Designing a nanobody against SufC from Ignicoccus

The surface this nanobody covers on SufC, the FeS assembly ATPase from Ignicoccus, is mostly helical. It runs from a cluster of arginines, across a helix bearing a tryptophan and a leucine, to neighbouring loops.

Target sequence: MRELQGLEVVDLWVSVGNKTILKGVNLKLPRGEFHALVGPNGAGKSTLAMTLAGYPGYKVVKGDILLDGESIKDLPPEERAKKGLAVLLQHPPELEGIRVAELLERLKGLYGCKDSVEDLLRRVGLPSDMAFRYVNVGFSGGERKRFDLARVIAMRPKIVVMDEPDSGVDVESIKRIADGIKWLLSQNAGVLVITHYRNILKYVKPHLVHVMIDGRIVKSGGPEILEVIEEKGFAGVVA

Starting nanobody: QVQLQESGGGLVQPGGSLRLSCAASGTIISISFMGWYRQAPGKERELVASIDSEGSTRYAESVEGRFTISRDNVKNTLYLQMNSLKPEDTAMYYCRDFNTNSWGQGTQVTVSS

Computed backbone of the complex, before any changes:
Amino acid sequence: MRELQGLEVVDLWVSVGNKTILKGVNLKLPRGEFHALVGPNGAGKSTLAMTLAGYPGYKVVKGDILLDGESIKDLPPEERAKKGLAVLLQHPPELEGIRVAELLERLKGLYGCKDSVEDLLRRVGLPSDMAFRYVNVGFSGGERKRFDLARVIAMRPKIVVMDEPDSGVDVESIKRIADGIKWLLSQNAGVLVITHYRNILKYVKPHLVHVMIDGRIVKSGGPEILEVIEEKGFAGVVA
Amino acid sequence: QVQLQESGGGLVQPGGSLRLSCAASGTIISISFMGWYRQAPGKERELVASIDSEGSTRYAESVEGRFTISRDNVKNTLYLQMNSLKPEDTAMYYCRDFNTNSWGQGTQVTVSS
Repeated sequence: MRELQGLEVVDLWVSVGNKTILKGVNLKLPRGEFHALVGPNGAGKSTLAMTLAGYPGYKVVKGDILLDGESIKDLPPEERAKKGLAVLLQHPPELEGIRVAELLERLKGLYGCKDSVEDLLRRVGLPSDMAFRYVNVGFSGGERKRFDLARVIAMRPKIVVMDEPDSGVDVESIKRIADGIKWLLSQNAGVLVITHYRNILKYVKPHLVHVMIDGRIVKSGGPEILEVIEEKGFAGVVA
Repeated sequence: QVQLQESGGGLVQPGGSLRLSCAASGTIISISFMGWYRQAPGKERELVASIDSEGSTRYAESVEGRFTISRDNVKNTLYLQMNSLKPEDTAMYYCRDFNTNSWGQGTQVTVSS
């Protein structure tokens, strides 16, 4: 049997409170591939993202999460990041009095990133003078999401999971986030985008699309699945 | 569907130069984020050079200063100028389009020593 180089979700069952939300999820994301996870609201997509991130309150009842064949399901978020898993959620970091350049230089040092602060900002379409601004002070929603991606790029991840990166932001920000995905792929990172709106998929084509309904992945296949969903809805995929 | 076709490989002596081309065709019109990879026998495929949507370039340490990536958006062609070639540059060279995640068939570069 061959060990996957990438992320593997194995028969994953997850409860939030007393309610089971994920009901046997299986997903393989090789490094260097870009996958999309789509599905209706309430399907469990954000629960998967939070569980992968290691957030409290998302109890793994059964199954496993493997990174390069090693279980990470019991690791806290910071240890998952050290092993190469980065998850972009819509959590604002608690930051006080730190400049963009200071934070990025610290991450570069910790993870051995050789890109300049200017290069990191440019990869997500942020101006170089942002390096001198305080983190999150005066950032638009799109600037926040792009900066969060620059932070992840500085961590040199093996796998990146992005929860709704195209939600609530303008088209230019979506294009710049897509460019960051292309950069990550060029570095042989695996990327999973969880998206309701699917707008970002117009700018970077996934290798595979996974459809989640009622806590299960019910279909996986090429990007042609997106056309079926557009024409016939999610019900058309199951039929 | 994007089709990528590499050309310009061949046999060259150490210190020599080659220019690789990658022609894009099919239903996709724009070449905006592209890269060159290479794979030597018994080794994994590695990124050699990339050019992003803004035209910014990046190179592997082993080729920096010797190789230059460029593109012509009118001809939909990606180039790799390879100077001061060394025996360790011997490999199959592939272009990749990151917009569609498409690969070419490859072109062989052999540097005899």

All structures and binding changes here are computed predictions, unconfirmed by experiment. Residues are numbered sequentially along each chain, not by an antibody scheme.

At the start, the binder's F33 and F98 lie against the target helix spanning K182 to S186. CDR2 faces target R122, R123 and R176, while CDR3 reaches target K205 and H207. Each round mutates the best design so far, called the parent sequence.

What does F98→S + N99→D do in CDR3? The variant is predicted to bind more weakly and is dropped. In the parent sequence, F98 rests against target K182, L185 and S186, while N99 hydrogen-bonds to K182 and pairs backbone to backbone with K205. The variant cannot be placed reliably, so its contacts are unknown. Losing the aromatic ring is a plausible cost, but the new negative charge could also matter.

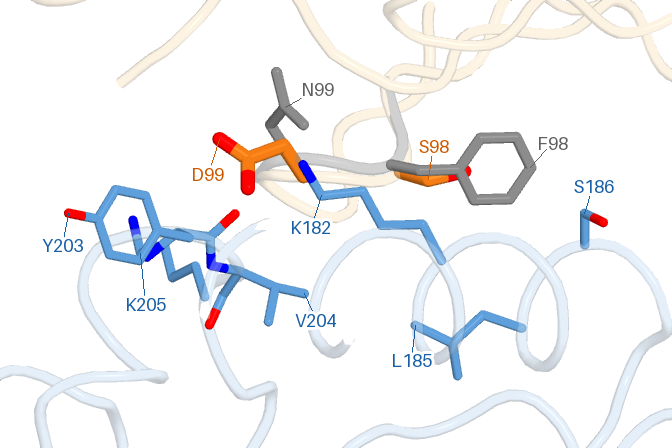
F98→S + N99→D is laid onto the parent's pose by target K182, L185, S186 and K205, with old side chains gray, new ones orange and target residues blue. Throughout, dashed lines are the polar contacts of just the one model drawn; the text counts only contacts that most of the models share.

How does I31→T in CDR1 fare? It brings a large predicted gain and becomes the parent sequence. Neither isoleucine nor the smaller, more polar threonine keeps in contact with the target, and binder N101 loses a hydrogen bond to the backbone of target K205. The contacts do not explain this gain.

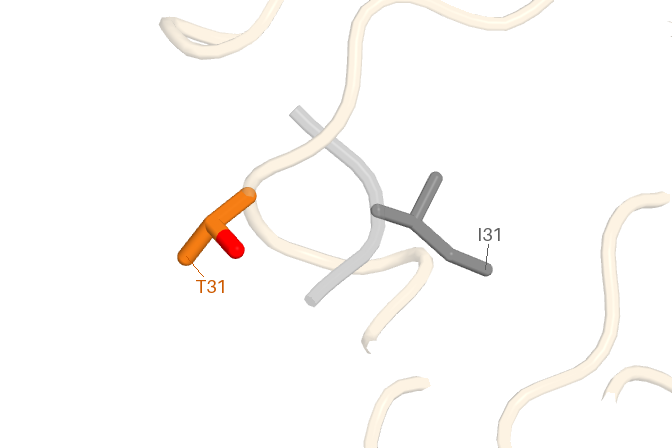
I31→T is shown with no target residue near enough to draw.

What about F33→R + R58→I, spanning CDR1 and CDR2? This pair is expected to hurt badly and is discarded. Beforehand, F33 lies against target K182, W183 and S186, and R58 also leans on W183. No dependable bound arrangement emerges afterward. Replacing a ring with a positive charge beside target K182 looks unfavorable, although this round cannot separate the mutations.

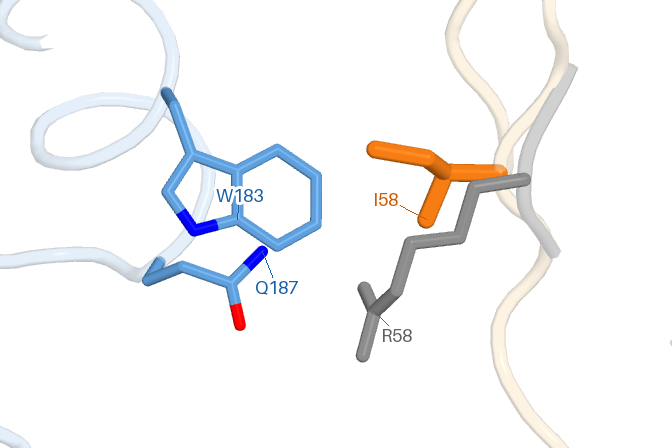
R58→I is overlaid on the parent's pose beside target W183 and Q187.

How does CDR2 respond to E54→D + S56→M? The variant is predicted to bind more tightly, and both mutations are carried forward. The shorter D54 keeps the salt bridge to target R176. Where S56 only grazes target R122, M56 settles against it, and binder D52 gains a salt bridge to target R123. Methionine's flexible, nonpolar chain may suit the hydrocarbon stem of arginine, but either mutation could contribute.

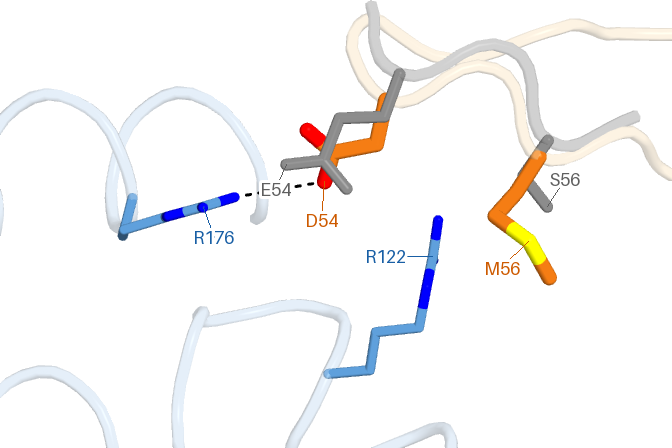
E54→D + S56→M appears with target R122 and R176.

What follows from D52→G in CDR2 + F98→L in CDR3? A large predicted loss follows, so the parent sequence stays. Glycine gives up D52's salt bridges to target R122 and R123, and binder D54 loses its bridge to R176. Leucine still meets target K182, L185 and S186, and binder Y37 gains a hydrogen bond to the S186 backbone. The lost charge pairs may be responsible, though leucine might also fill the space less well than phenylalanine.

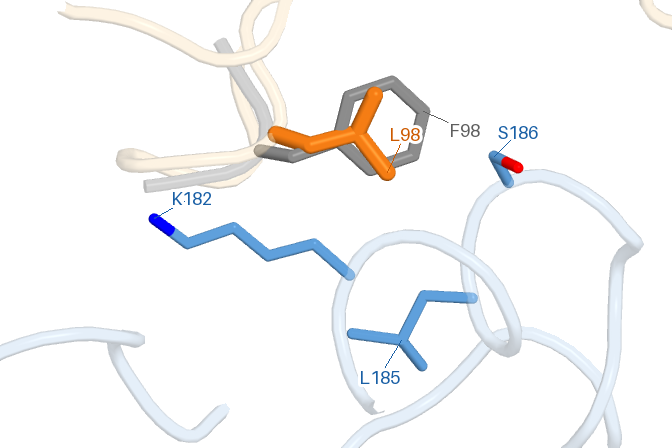
F98→L is drawn against target K182, L185 and S186.

What is the effect of N101→V in CDR3? It is predicted to impair binding severely and is set aside. N101 both lies against target H207 and hydrogen-bonds to it, whereas the valine variant has no trustworthy placement. Valine's branched side chain cannot form hydrogen bonds, which suggests that this edge of the site prefers a polar partner.

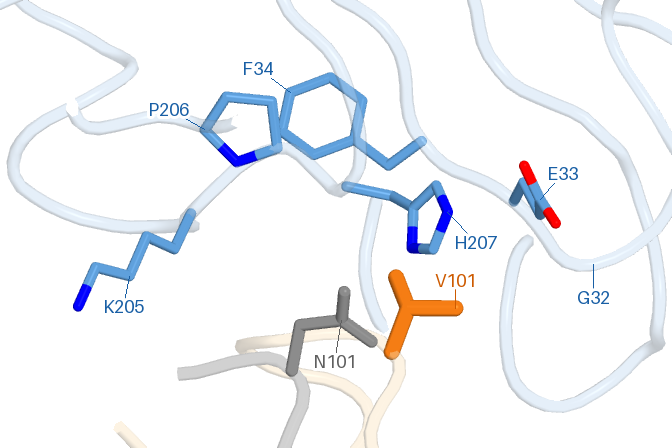
N101→V is shown among target residues including G32, K205 and H207.

Does F98→W change the picture in CDR3? The variant scores far below the parent sequence, so F98 remains. Phenylalanine sits against target K182, L185 and S186, but with tryptophan the model finds no convincing complex. Since this mutation comes alone, aromatic character appears insufficient here, and the larger ring may simply not fit.

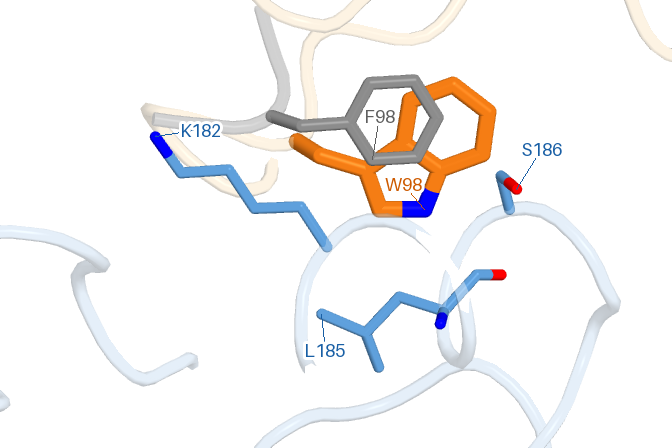
F98→W appears beside target K182, L185 and S186.

How does F33→R + R58→M compare? It is predicted to bind much more weakly and is not kept. F33 covers target K182, W183 and S186. R58 now touches W183 and forms a salt bridge with target D115, while sitting near the like charge of target R123. The variant's position is uncertain. Both rounds containing F33→R fare similarly, which casts suspicion on that arginine, but both also remove R58.

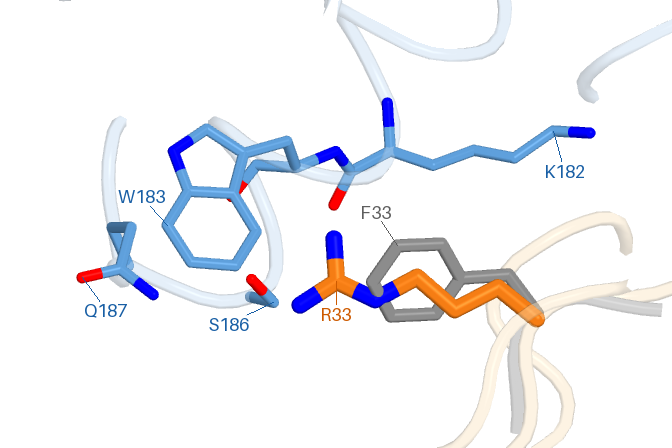
F33→R is superimposed on the parent's pose near target K182, W183, S186 and Q187.

What comes of I29→V in CDR1 + R58→N in CDR2? The pair is expected to help and joins the parent sequence. Position 29 has no lasting target contact with either residue. N58 stays against target W183, giving up both the D115 salt bridge and the positive charge near R123. Binder M56 now also reaches target R123, while D52 loses its salt bridge there. Relief of charge repulsion is a reasonable explanation, although a contribution from V29 cannot be excluded.

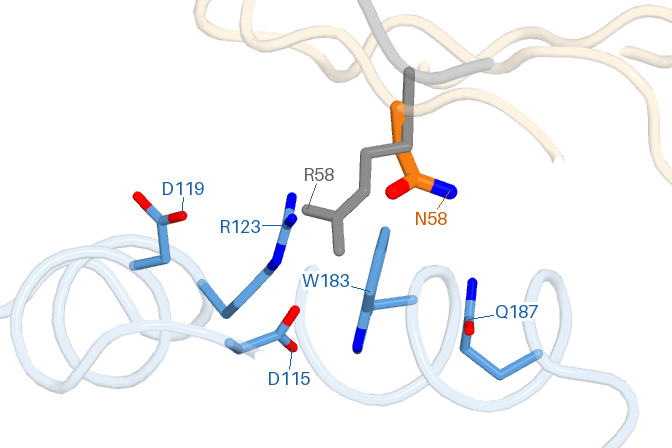
R58→N is drawn with target D115, D119, R123, W183 and Q187.

Where does S30→G in CDR1 lead? Predicted binding is essentially unchanged, and the parent sequence keeps its serine. Neither residue engages the target consistently, which fits a side chain that contributes little to the interface.

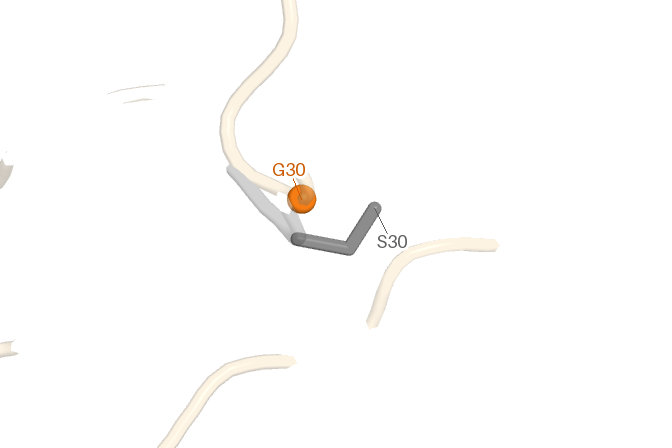
S30→G appears without target residues, as none lies close enough.

What happens with F33→L in CDR1? The result is a predicted loss, and F33 is retained. Phenylalanine spans target K182, W183 and S186, whereas leucine reaches only K182. Elsewhere, binder N99 stops resting against K182, N101 trades its hydrogen bond with target H207 for one to the K205 backbone, and D52 regains its salt bridge to target R123. Hydrophobicity alone seems insufficient, probably because the broad ring covers more of the helix.

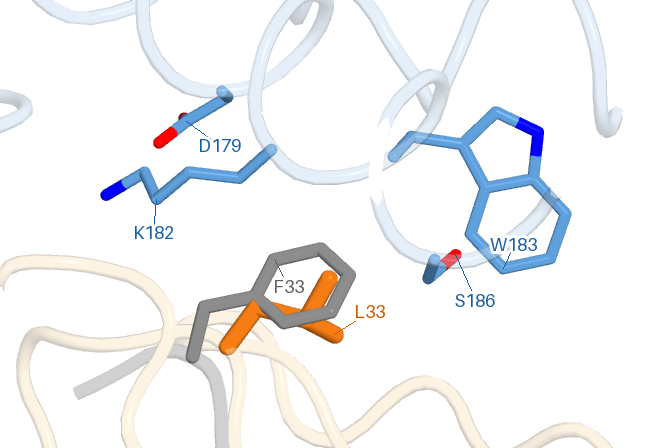
F33→L is shown next to target D179, K182, W183 and S186.

How does R96→Q, at the base of CDR3, turn out? It scores far below the parent sequence and is left behind. R96 only brushes target G32, L185 and H207, and glutamine makes no persistent contact. Such light touches hardly explain so large an effect. Arginine might support the shape of CDR3, but that is conjecture.

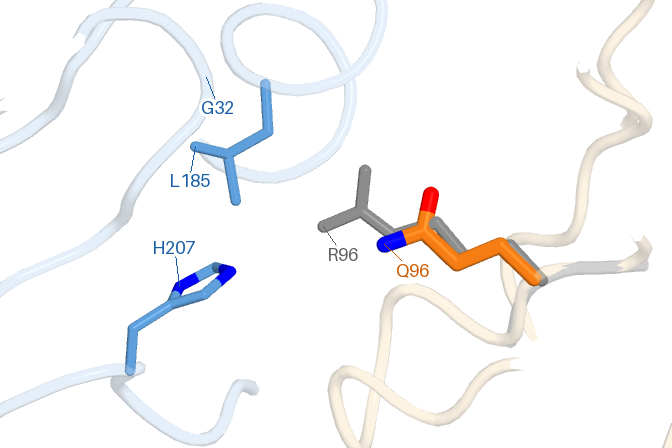
R96→Q is pictured with target G32, L185 and H207.

What does D52→A + F98→N do across CDR2 and CDR3? It is predicted to impair binding greatly, and neither mutation is adopted. By now D52 only skims target R123, while F98 still presses against K182, L185 and S186. The variant yields no reliable complex. Exchanging the ring for a small polar amide seems the likelier cause, though the pairing leaves that unproven.

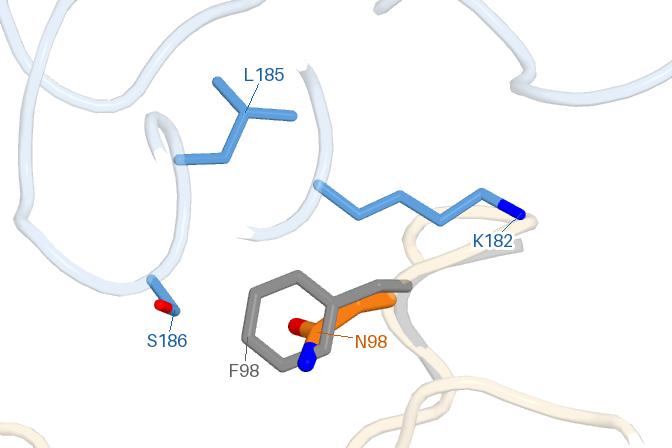
F98→N is laid onto the parent's pose alongside target K182, L185 and S186.

And F33→V in CDR1 + N99→E in CDR3? The variant is predicted to bind far more weakly, leaving the parent sequence in place. In the parent, F33 meets target K182, W183 and S186, and N99 lies against K182 while hydrogen-bonding to it and to the K205 backbone. The new contacts cannot be assigned with confidence. Valine may cover too little of the helix, as leucine seems to, and any attraction between glutamate and K182 does not rescue the pair.

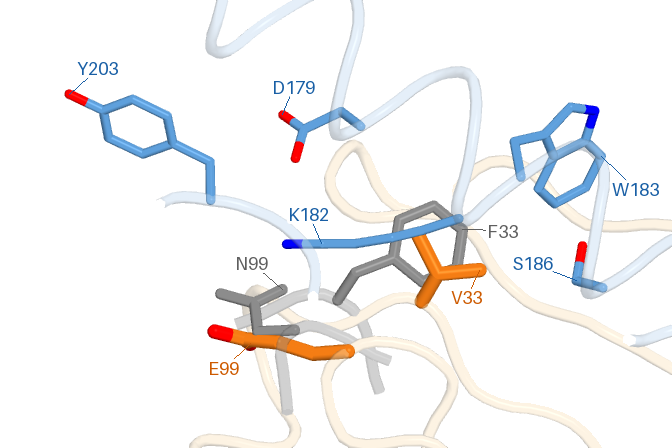
F33→V + N99→E is drawn with target D179, K182, W183, S186 and Y203.

The best design overall carries I29→V + I31→T + E54→D + S56→M + R58→N. It is predicted to bind far more tightly than the starting nanobody, with a confidently modelled interface.

Final nanobody: QVQLQESGGGLVQPGGSLRLSCAASGTIVSTSFMGWYRQAPGKERELVASIDSDGMTNYAESVEGRFTISRDNVKNTLYLQMNSLKPEDTAMYYCRDFNTNSWGQGTQVTVSS

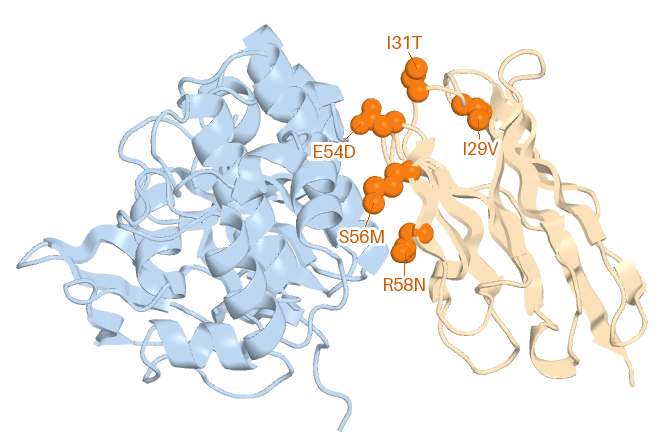
The whole final complex shows the target in pale blue and the binder in pale orange, with side chains that differ from the start as orange spheres.

What does this target want from a binder? At the center, the predictions favor phenylalanines at binder positions 33 and 98 against the helix from K182 to S186, with framework L47 alongside. At one edge they favor keeping asparagines at 99 and 101, which hydrogen-bond to target K182, K205 and H207, and retaining binder R96. Toward the arginine cluster, the preferred combination is an acid at 54 for target R176, methionine at 56 against D119, R122 and R123, and neutral asparagine at 58 beside W183. Threonine at 31 is strongly favored despite lacking a steady contact.

The predictions argue against leucine at 33, tryptophan at 98, valine at 101 and glutamine at 96. On the weaker evidence of paired mutations, they also discourage arginine or valine at 33, smaller residues at 98, acids at 99 and removal of the acid at 52.